The target is an antiterminator Q family protein from Psychrobacter.

Target sequence: MMQITSDDLYEFGEWARDHKDDLEPTSAWVLIERNNVARPTSRGYSMTDEKAAKIDKAVCALTKHSPRLAQVFTAHYVLGASYRDLAHSQKCSRTVVSKQITEASGFVIGAVTMIGNA

Starting minibinder sequence: MSEEEEALLRRIKRLYRERVAESEEDAEAFEAIDDPEEMARFLANNSSESRIGHWLRYLLAQLLFGIRARQ

All structures and binding outcomes here are computed predictions, and none has been checked by experiment.

## Mutant 1: position 54

Consider histidine 54 to arginine, in the binder's fourth helix, where the histidine rests against the target's Asp56 and hydrogen bonds to it. Relative to the starting design, predicted affinity is greatly raised.

Arg54 lacks that hydrogen bond but lies against both Trp15 and Asp56 of the target, while binder Arg51 loses its salt bridge to target Asp22. A long, positive side chain probably suits this aromatic and acidic patch. This mutant becomes the baseline, the design on which further substitutions are made and judged.

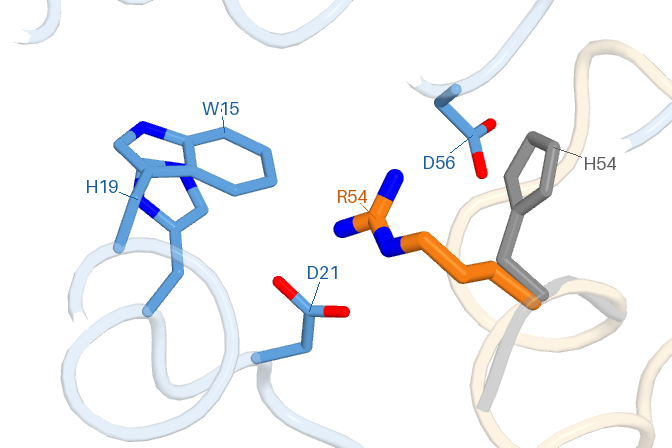
Histidine 54 (gray) to arginine (orange), with target Trp15, His19, Asp21 and Asp56 in blue. Throughout, dashed lines are the polar contacts of just the one model drawn; the text goes by what most predictions agree on, which may be fewer bonds.

## Mutant 2: position 58

Tyrosine 58 to glutamate replaces a fourth-helix ring that touches target Ala16, Thr74 and Val78. It leaves the binder's predicted hold far looser than the baseline's.

Glu58 keeps Thr74 and Val78 but not Ala16, and binder Trp55 parts from target Trp29. Salt bridges gained elsewhere apparently cannot offset placing a charge on this largely nonpolar patch. The baseline stands.

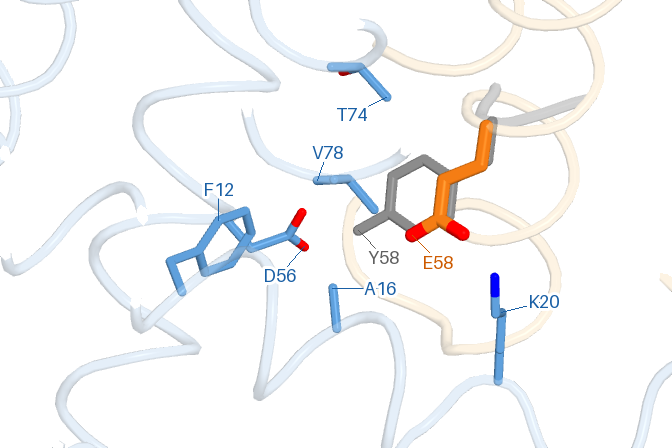
Tyrosine 58 to glutamate, with target Ala16, Lys20, Thr74 and Val78.

## Mutant 3: position 61

Alanine 61 to tryptophan enlarges a fourth-helix residue tucked against target Gln71 and Thr74. Put simply, the binder is predicted to stick far less tightly.

No reliable bound arrangement emerges, perhaps because the helix lies too close to the target to admit so large a ring. Alanine stays.

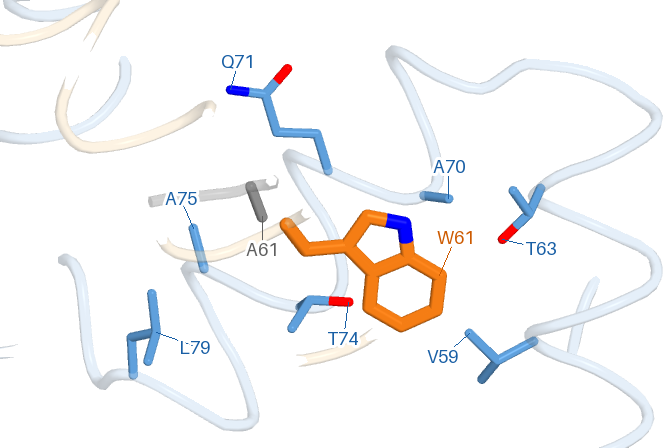
Alanine 61 to tryptophan, with target Ala70, Gln71, Thr74 and Ala75.

## Mutant 4: positions 19 and 64

Consider arginine 19 to glutamate with leucine 64 to tryptophan. Arg19, in the binder's first helix, touches target Leu23, and Leu64, in the fourth, touches target Gln71. Relative to the baseline, predicted affinity is lowered.

Glu19 makes no lasting contact, while Trp64 spreads over target Pro67, Arg68 and Gln71. Binder Arg41 loses its hydrogen bond to the backbone of target Lys64. Either substitution could be responsible, and neither is kept.

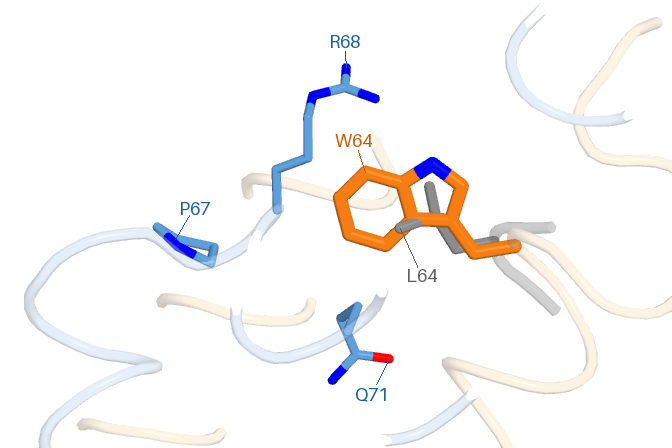
Leucine 64 to tryptophan, with target Pro67, Arg68 and Gln71.

## Mutant 5: positions 55 and 65

Tryptophan 55 to tyrosine and phenylalanine 65 to glutamine both alter the fourth helix. Trp55 meets target Pro25, Ala28 and Trp29, and Phe65 nestles among target Arg68, Gln71, Val72, Ala75, Leu86, Ser89 and Gln90. The pair leaves the modelled hold far looser.

The binder can no longer be placed with confidence. Lost aromatic packing is a plausible cause, though the two effects cannot be separated. Both substitutions are dropped.

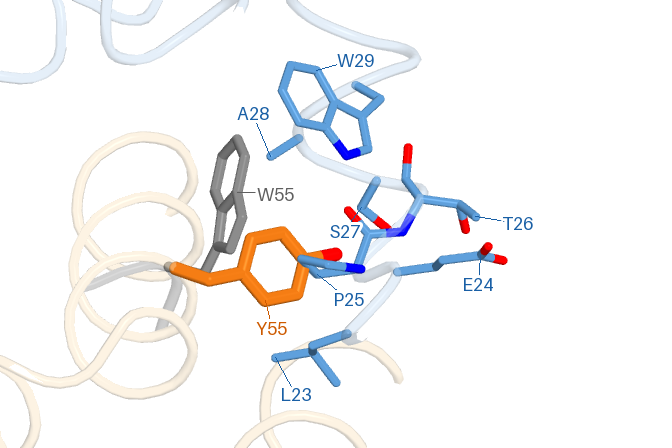
Tryptophan 55 to tyrosine, overlaid on the baseline pose, with target Pro25, Ala28 and Trp29.

## Mutant 6: position 51

Arginine 51 to lysine changes a fourth-helix residue that only grazes target Asp21. In short, the binder is expected to stick about as before.

Lys51 just brushes target Asp22 and Leu23. Keeping the charge at a marginal contact probably changes little, and the baseline retains arginine.

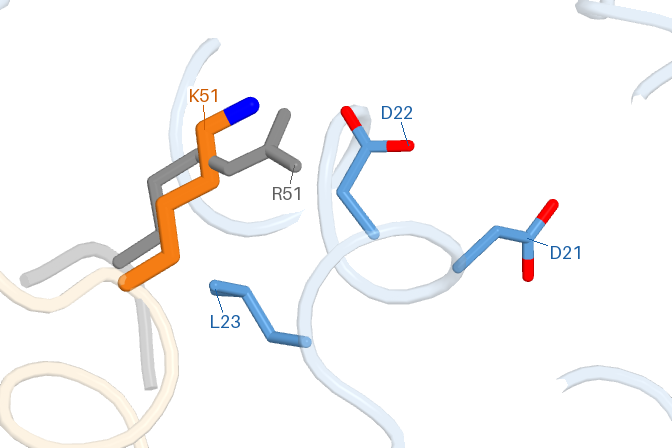
Arginine 51 to lysine, with target Asp21, Asp22 and Leu23.

## Mutant 7: position 68

Consider arginine 68 to glutamate, near the end of the binder's fourth helix, where the arginine scarcely reaches target Leu31. Predicted affinity is neither clearly raised nor lowered.

The glutamate finds no stable partner, and binder Leu59 leaves target Ala28. Charge here seems to matter little, and the substitution is not carried forward.

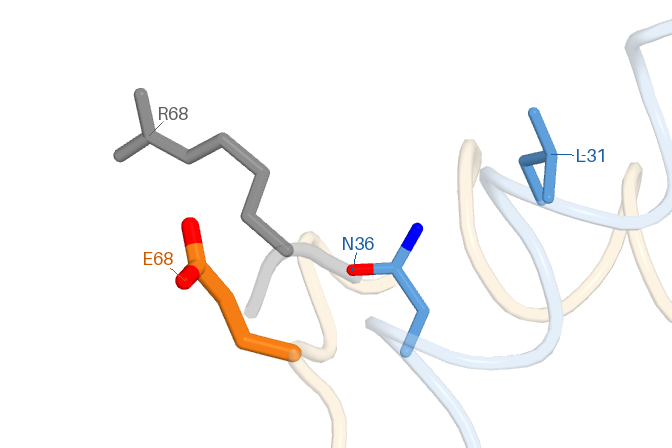
Arginine 68 to glutamate, with target Leu31 and Asn36.

## Mutant 8: position 36

Proline 36 to threonine alters a third-helix residue in faint contact with target Gln71. It leaves the predicted hold looser than the baseline's.

Thr36 touches Gln71 just as faintly, while binder Ile67 loses target Leu79. The local contacts do not explain the decline. Proline is retained.

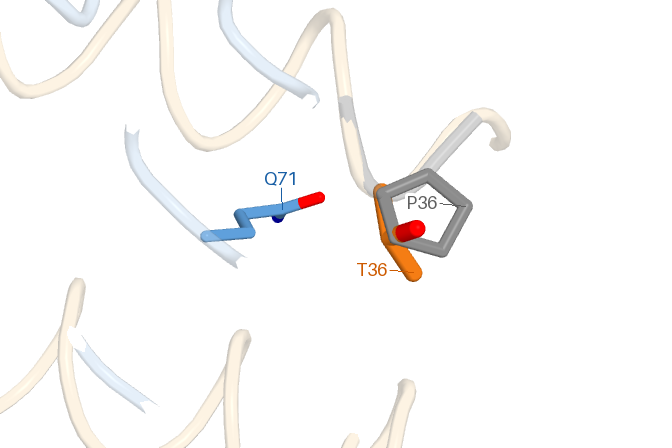
Proline 36 to threonine, with target Gln71.

## Mutant 9: position 62

Glutamine 62 to leucine removes a polar amide from the fourth helix, where it leans on target Leu31. Put simply, the modelled binder sticks less tightly.

Leu62 reaches target Leu31, Ile32 and Leu79. However, binder Ile67 loses target Ala75 and Leu79, and the backbone hydrogen bond from binder Phe65 to target Ser89 disappears. The new packing seems to come at its neighbours' expense, so glutamine stays.

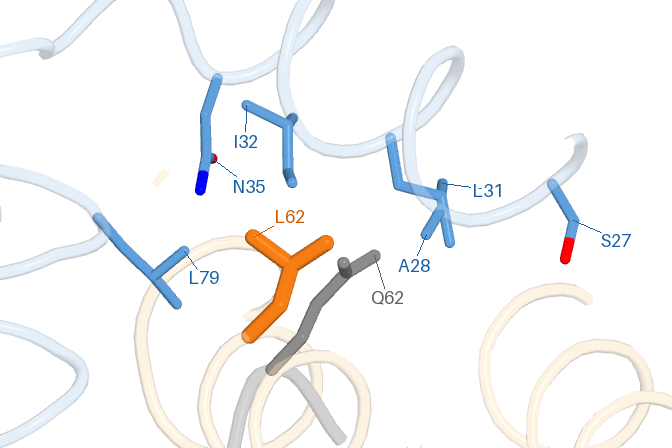
Glutamine 62 to leucine, with target Leu31, Ile32 and Leu79.

## Mutant 10: position 61

Consider alanine 61 to leucine, at the close contact with target Gln71 and Thr74. Relative to the baseline, computed affinity is lowered.

Leu61 meets target Ala70 and Gln71, the binder shifts, and its Glu37 loses a salt bridge to target Arg68. As with tryptophan, the likely trouble is lack of room. The baseline is unchanged.

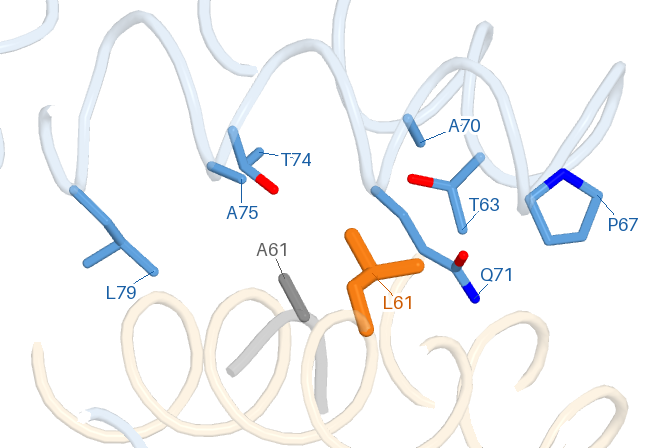
Alanine 61 to leucine, with target Ala70, Gln71 and Thr74.

## Mutant 11: positions 60 and 70

Leucine 60 to phenylalanine and arginine 70 to methionine replace fourth-helix residues that merely skim target Gln71 and Arg34, respectively. Together they leave the predicted hold far looser.

No dependable complex is found. Such slight original contacts neither explain the loss nor single out a substitution, and both are discarded.

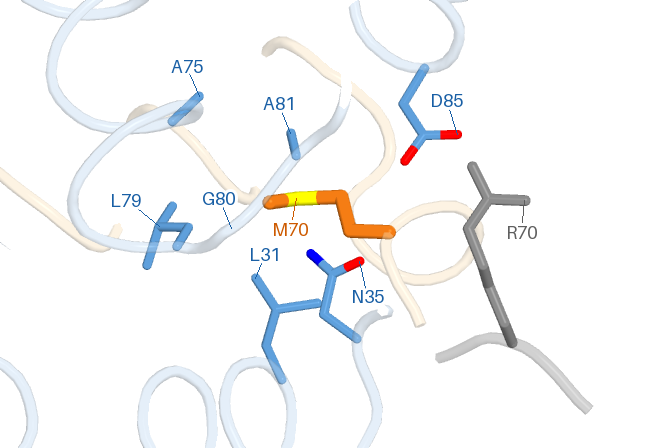
Arginine 70 to methionine, overlaid on the baseline pose, with target Leu31, Asn35 and Leu79.

## Mutant 12: positions 15 and 54

Leucine 15 to valine shortens a first-helix contact with target Leu23, and arginine 54 to histidine restores the original residue beside target Trp15 and Asp56. The binder is predicted to stick far less tightly.

Its placement becomes uncertain. The first mutant makes the loss of arginine a likely cause, although valine may contribute. Neither is adopted.

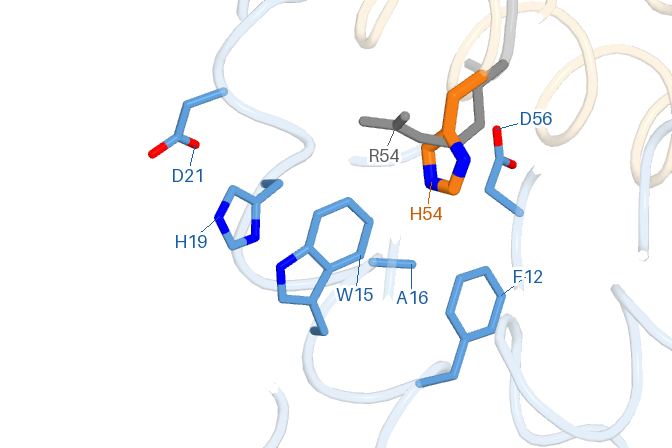
Arginine 54 to histidine, with target Trp15, Ala16, His19 and Asp56.

## Mutant 13: position 54

Consider arginine 54 to isoleucine, which changes only the residue lying against target Trp15 and Asp56. Predicted affinity falls far below the baseline's.

There is no trustworthy bound structure to inspect. Isoleucine, like histidine, lacks arginine's reach and dependable positive charge, so one or both probably matter. Arginine remains.

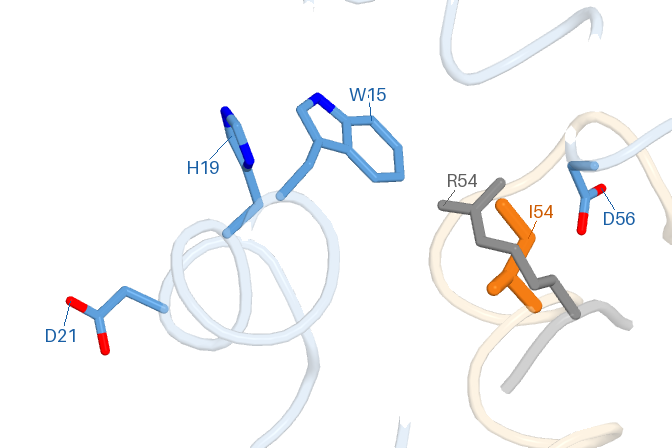
Arginine 54 to isoleucine, with target Trp15, His19, Asp21 and Asp56.

## Mutant 14: positions 58 and 68

Tyrosine 58 to glutamate now comes with arginine 68 to leucine. The tyrosine touches target Ala16, Thr74 and Val78, while the arginine grazes target Leu31. The pair leaves the predicted hold tighter than the baseline's.

The binder shifts, with Glu58 still on Thr74 and Val78. Binder Leu68 and Ala69 both settle against target Ser89 and form backbone hydrogen bonds to target Lys91. Because Glu58 alone fares badly on the same baseline, Leu68 appears to turn the result, perhaps by anchoring the end of the helix. Leu68 is not tested alone, so whether Glu58 now helps is unknown. The double mutant becomes the baseline.

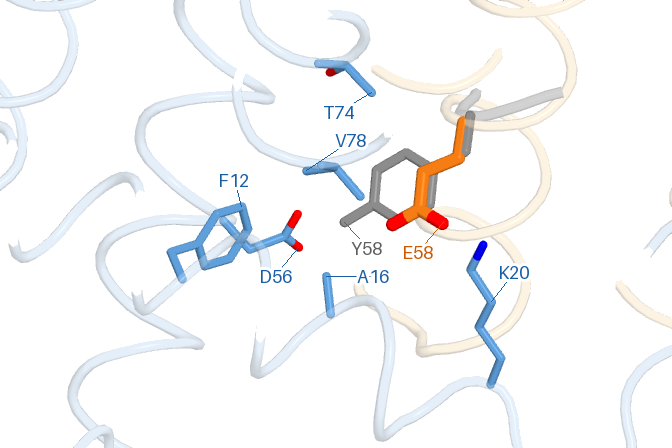
Tyrosine 58 to glutamate, with target Ala16, Lys20, Thr74 and Val78.

## Mutant 15: position 62

Glutamine 62 to alanine trims a side chain that now rests on target Trp29 and Val30. Put simply, the binder is expected to stick far less tightly.

Ala62 touches target Ile32 instead, and binder Leu68 and Ala69 lose their hydrogen bonds to target Lys91. Glutamine may help position the end of the helix, and it is kept.

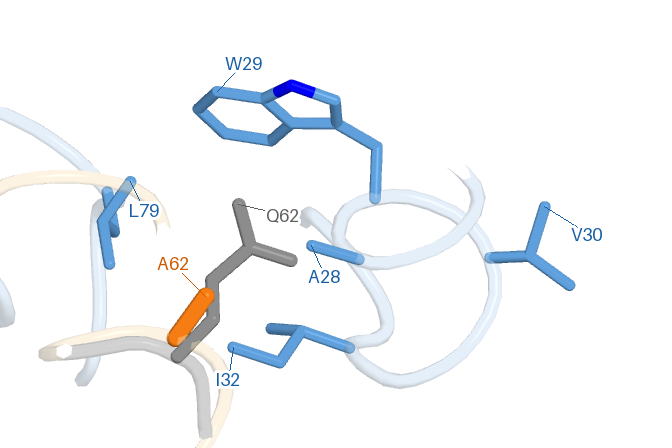
Glutamine 62 to alanine, with target Trp29, Val30 and Ile32.

## Mutant 16: position 62

Consider glutamine 62 to glutamate, which keeps the shape but adds a charge beside target Trp29 and Val30. Relative to the baseline, predicted affinity is sharply lowered.

Glu62 only brushes target Ile32 and Leu79, and the same bonds to target Lys91 vanish. Taken with leucine and alanine, this suggests that both size and a neutral polar tip matter. The baseline stands.

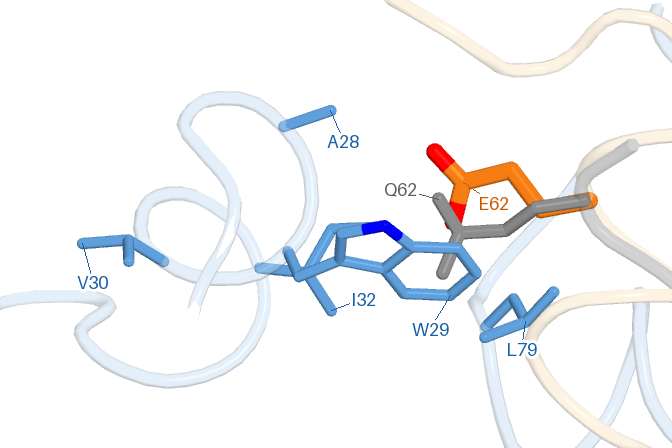
Glutamine 62 to glutamate, with target Trp29, Val30, Ile32 and Leu79.

## Mutant 17: position 65

Phenylalanine 65 to tyrosine adds a hydroxyl to the ring seated among target Gln71, Val72, Ala75, Leu86, Ser89 and Gln90. It leaves the computed hold far looser.

Tyr65 keeps no steady contact, the binder moves, and its Leu68 loses the bond to target Lys91. The pocket probably cannot accommodate the hydroxyl. Phenylalanine stays.

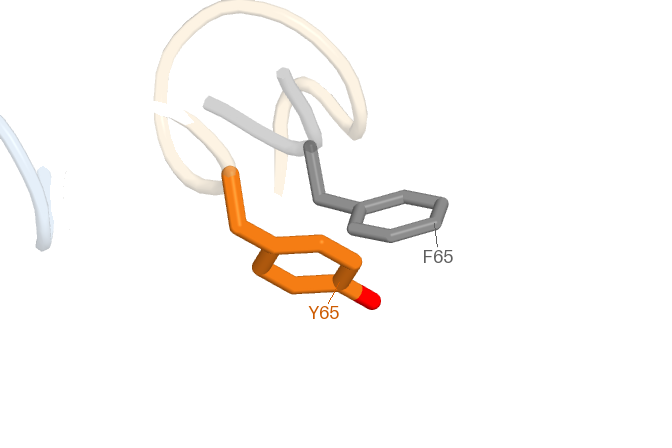
Phenylalanine 65 to tyrosine, with the baseline binder overlaid on the mutant's pose.

## Mutant 18: position 60

Leucine 60 to threonine puts a small polar side chain where leucine hardly reaches target Gln71. Put simply, the binder is predicted to stick more tightly.

Thr60 hydrogen bonds to Gln71. Binder Ala40 also meets that glutamine, and binder Arg54 gains target Ala16, although binder Phe65 loses its backbone bond to target Ser89. Giving the target's amide a polar partner likely explains the gain. This mutant becomes the baseline.

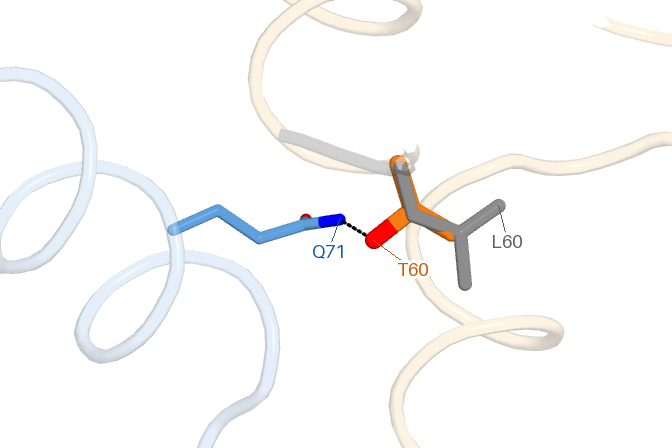
Leucine 60 to threonine, with target Gln71.

## Mutant 19: position 65

Consider phenylalanine 65 to serine, which takes the ring out of the pocket around target Val72, Ala75 and Leu86. Relative to the baseline, predicted affinity is greatly lowered.

No convincing binding mode remains. Serine is presumably too small and polar to fill the space, and it is not kept.

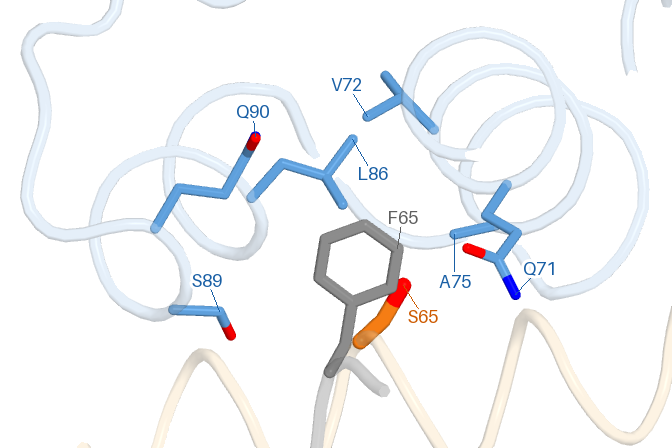
Phenylalanine 65 to serine, overlaid on the baseline pose, with target Val72, Ala75, Leu86 and Ser89.

## What the predictions favor

The best design overall is mutant 18, which carries histidine 54 to arginine, tyrosine 58 to glutamate, leucine 60 to threonine and arginine 68 to leucine. Its interface is modelled with confidence, and its predicted binding is far better than the starting design's.

Final sequence: MSEEEEALLRRIKRLYRERVAESEEDAEAFEAIDDPEEMARFLANNSSESRIGRWLRELTAQLLFGILARQ

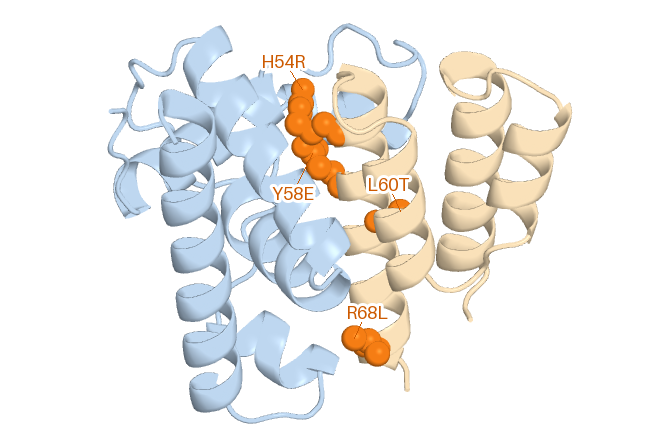
The final complex, with the target pale blue, the binder pale orange and the substituted side chains as orange spheres.

The binder's fourth helix carries most of the interface. The third supports it, with binder Glu37 pairing with target Arg68 and binder Arg41 bonding to the backbone of target Lys64.

Along the fourth helix, the predictions favor a long, positive arginine at 54 beside target Trp15 and Asp56, and a small hydrogen-bonding threonine at 60 for target Gln71. They also favor a compact alanine at 61, a neutral glutamine at 62, and phenylalanine at 65 in the pocket lined by target Val72, Ala75 and Leu86. Leucine at 68, near target Ser89 and Lys91, is favored together with glutamate at 58, which forms a salt bridge with target Lys20 in the final model.

The predictions argue against histidine or isoleucine at 54, bulk at 61, replacing the amide at 62, polar groups at 65, threonine in place of proline at 36, and glutamate at 58 without leucine at 68. They also give no support to extra nonpolar contact that costs hydrogen bonds or salt bridges elsewhere in the interface.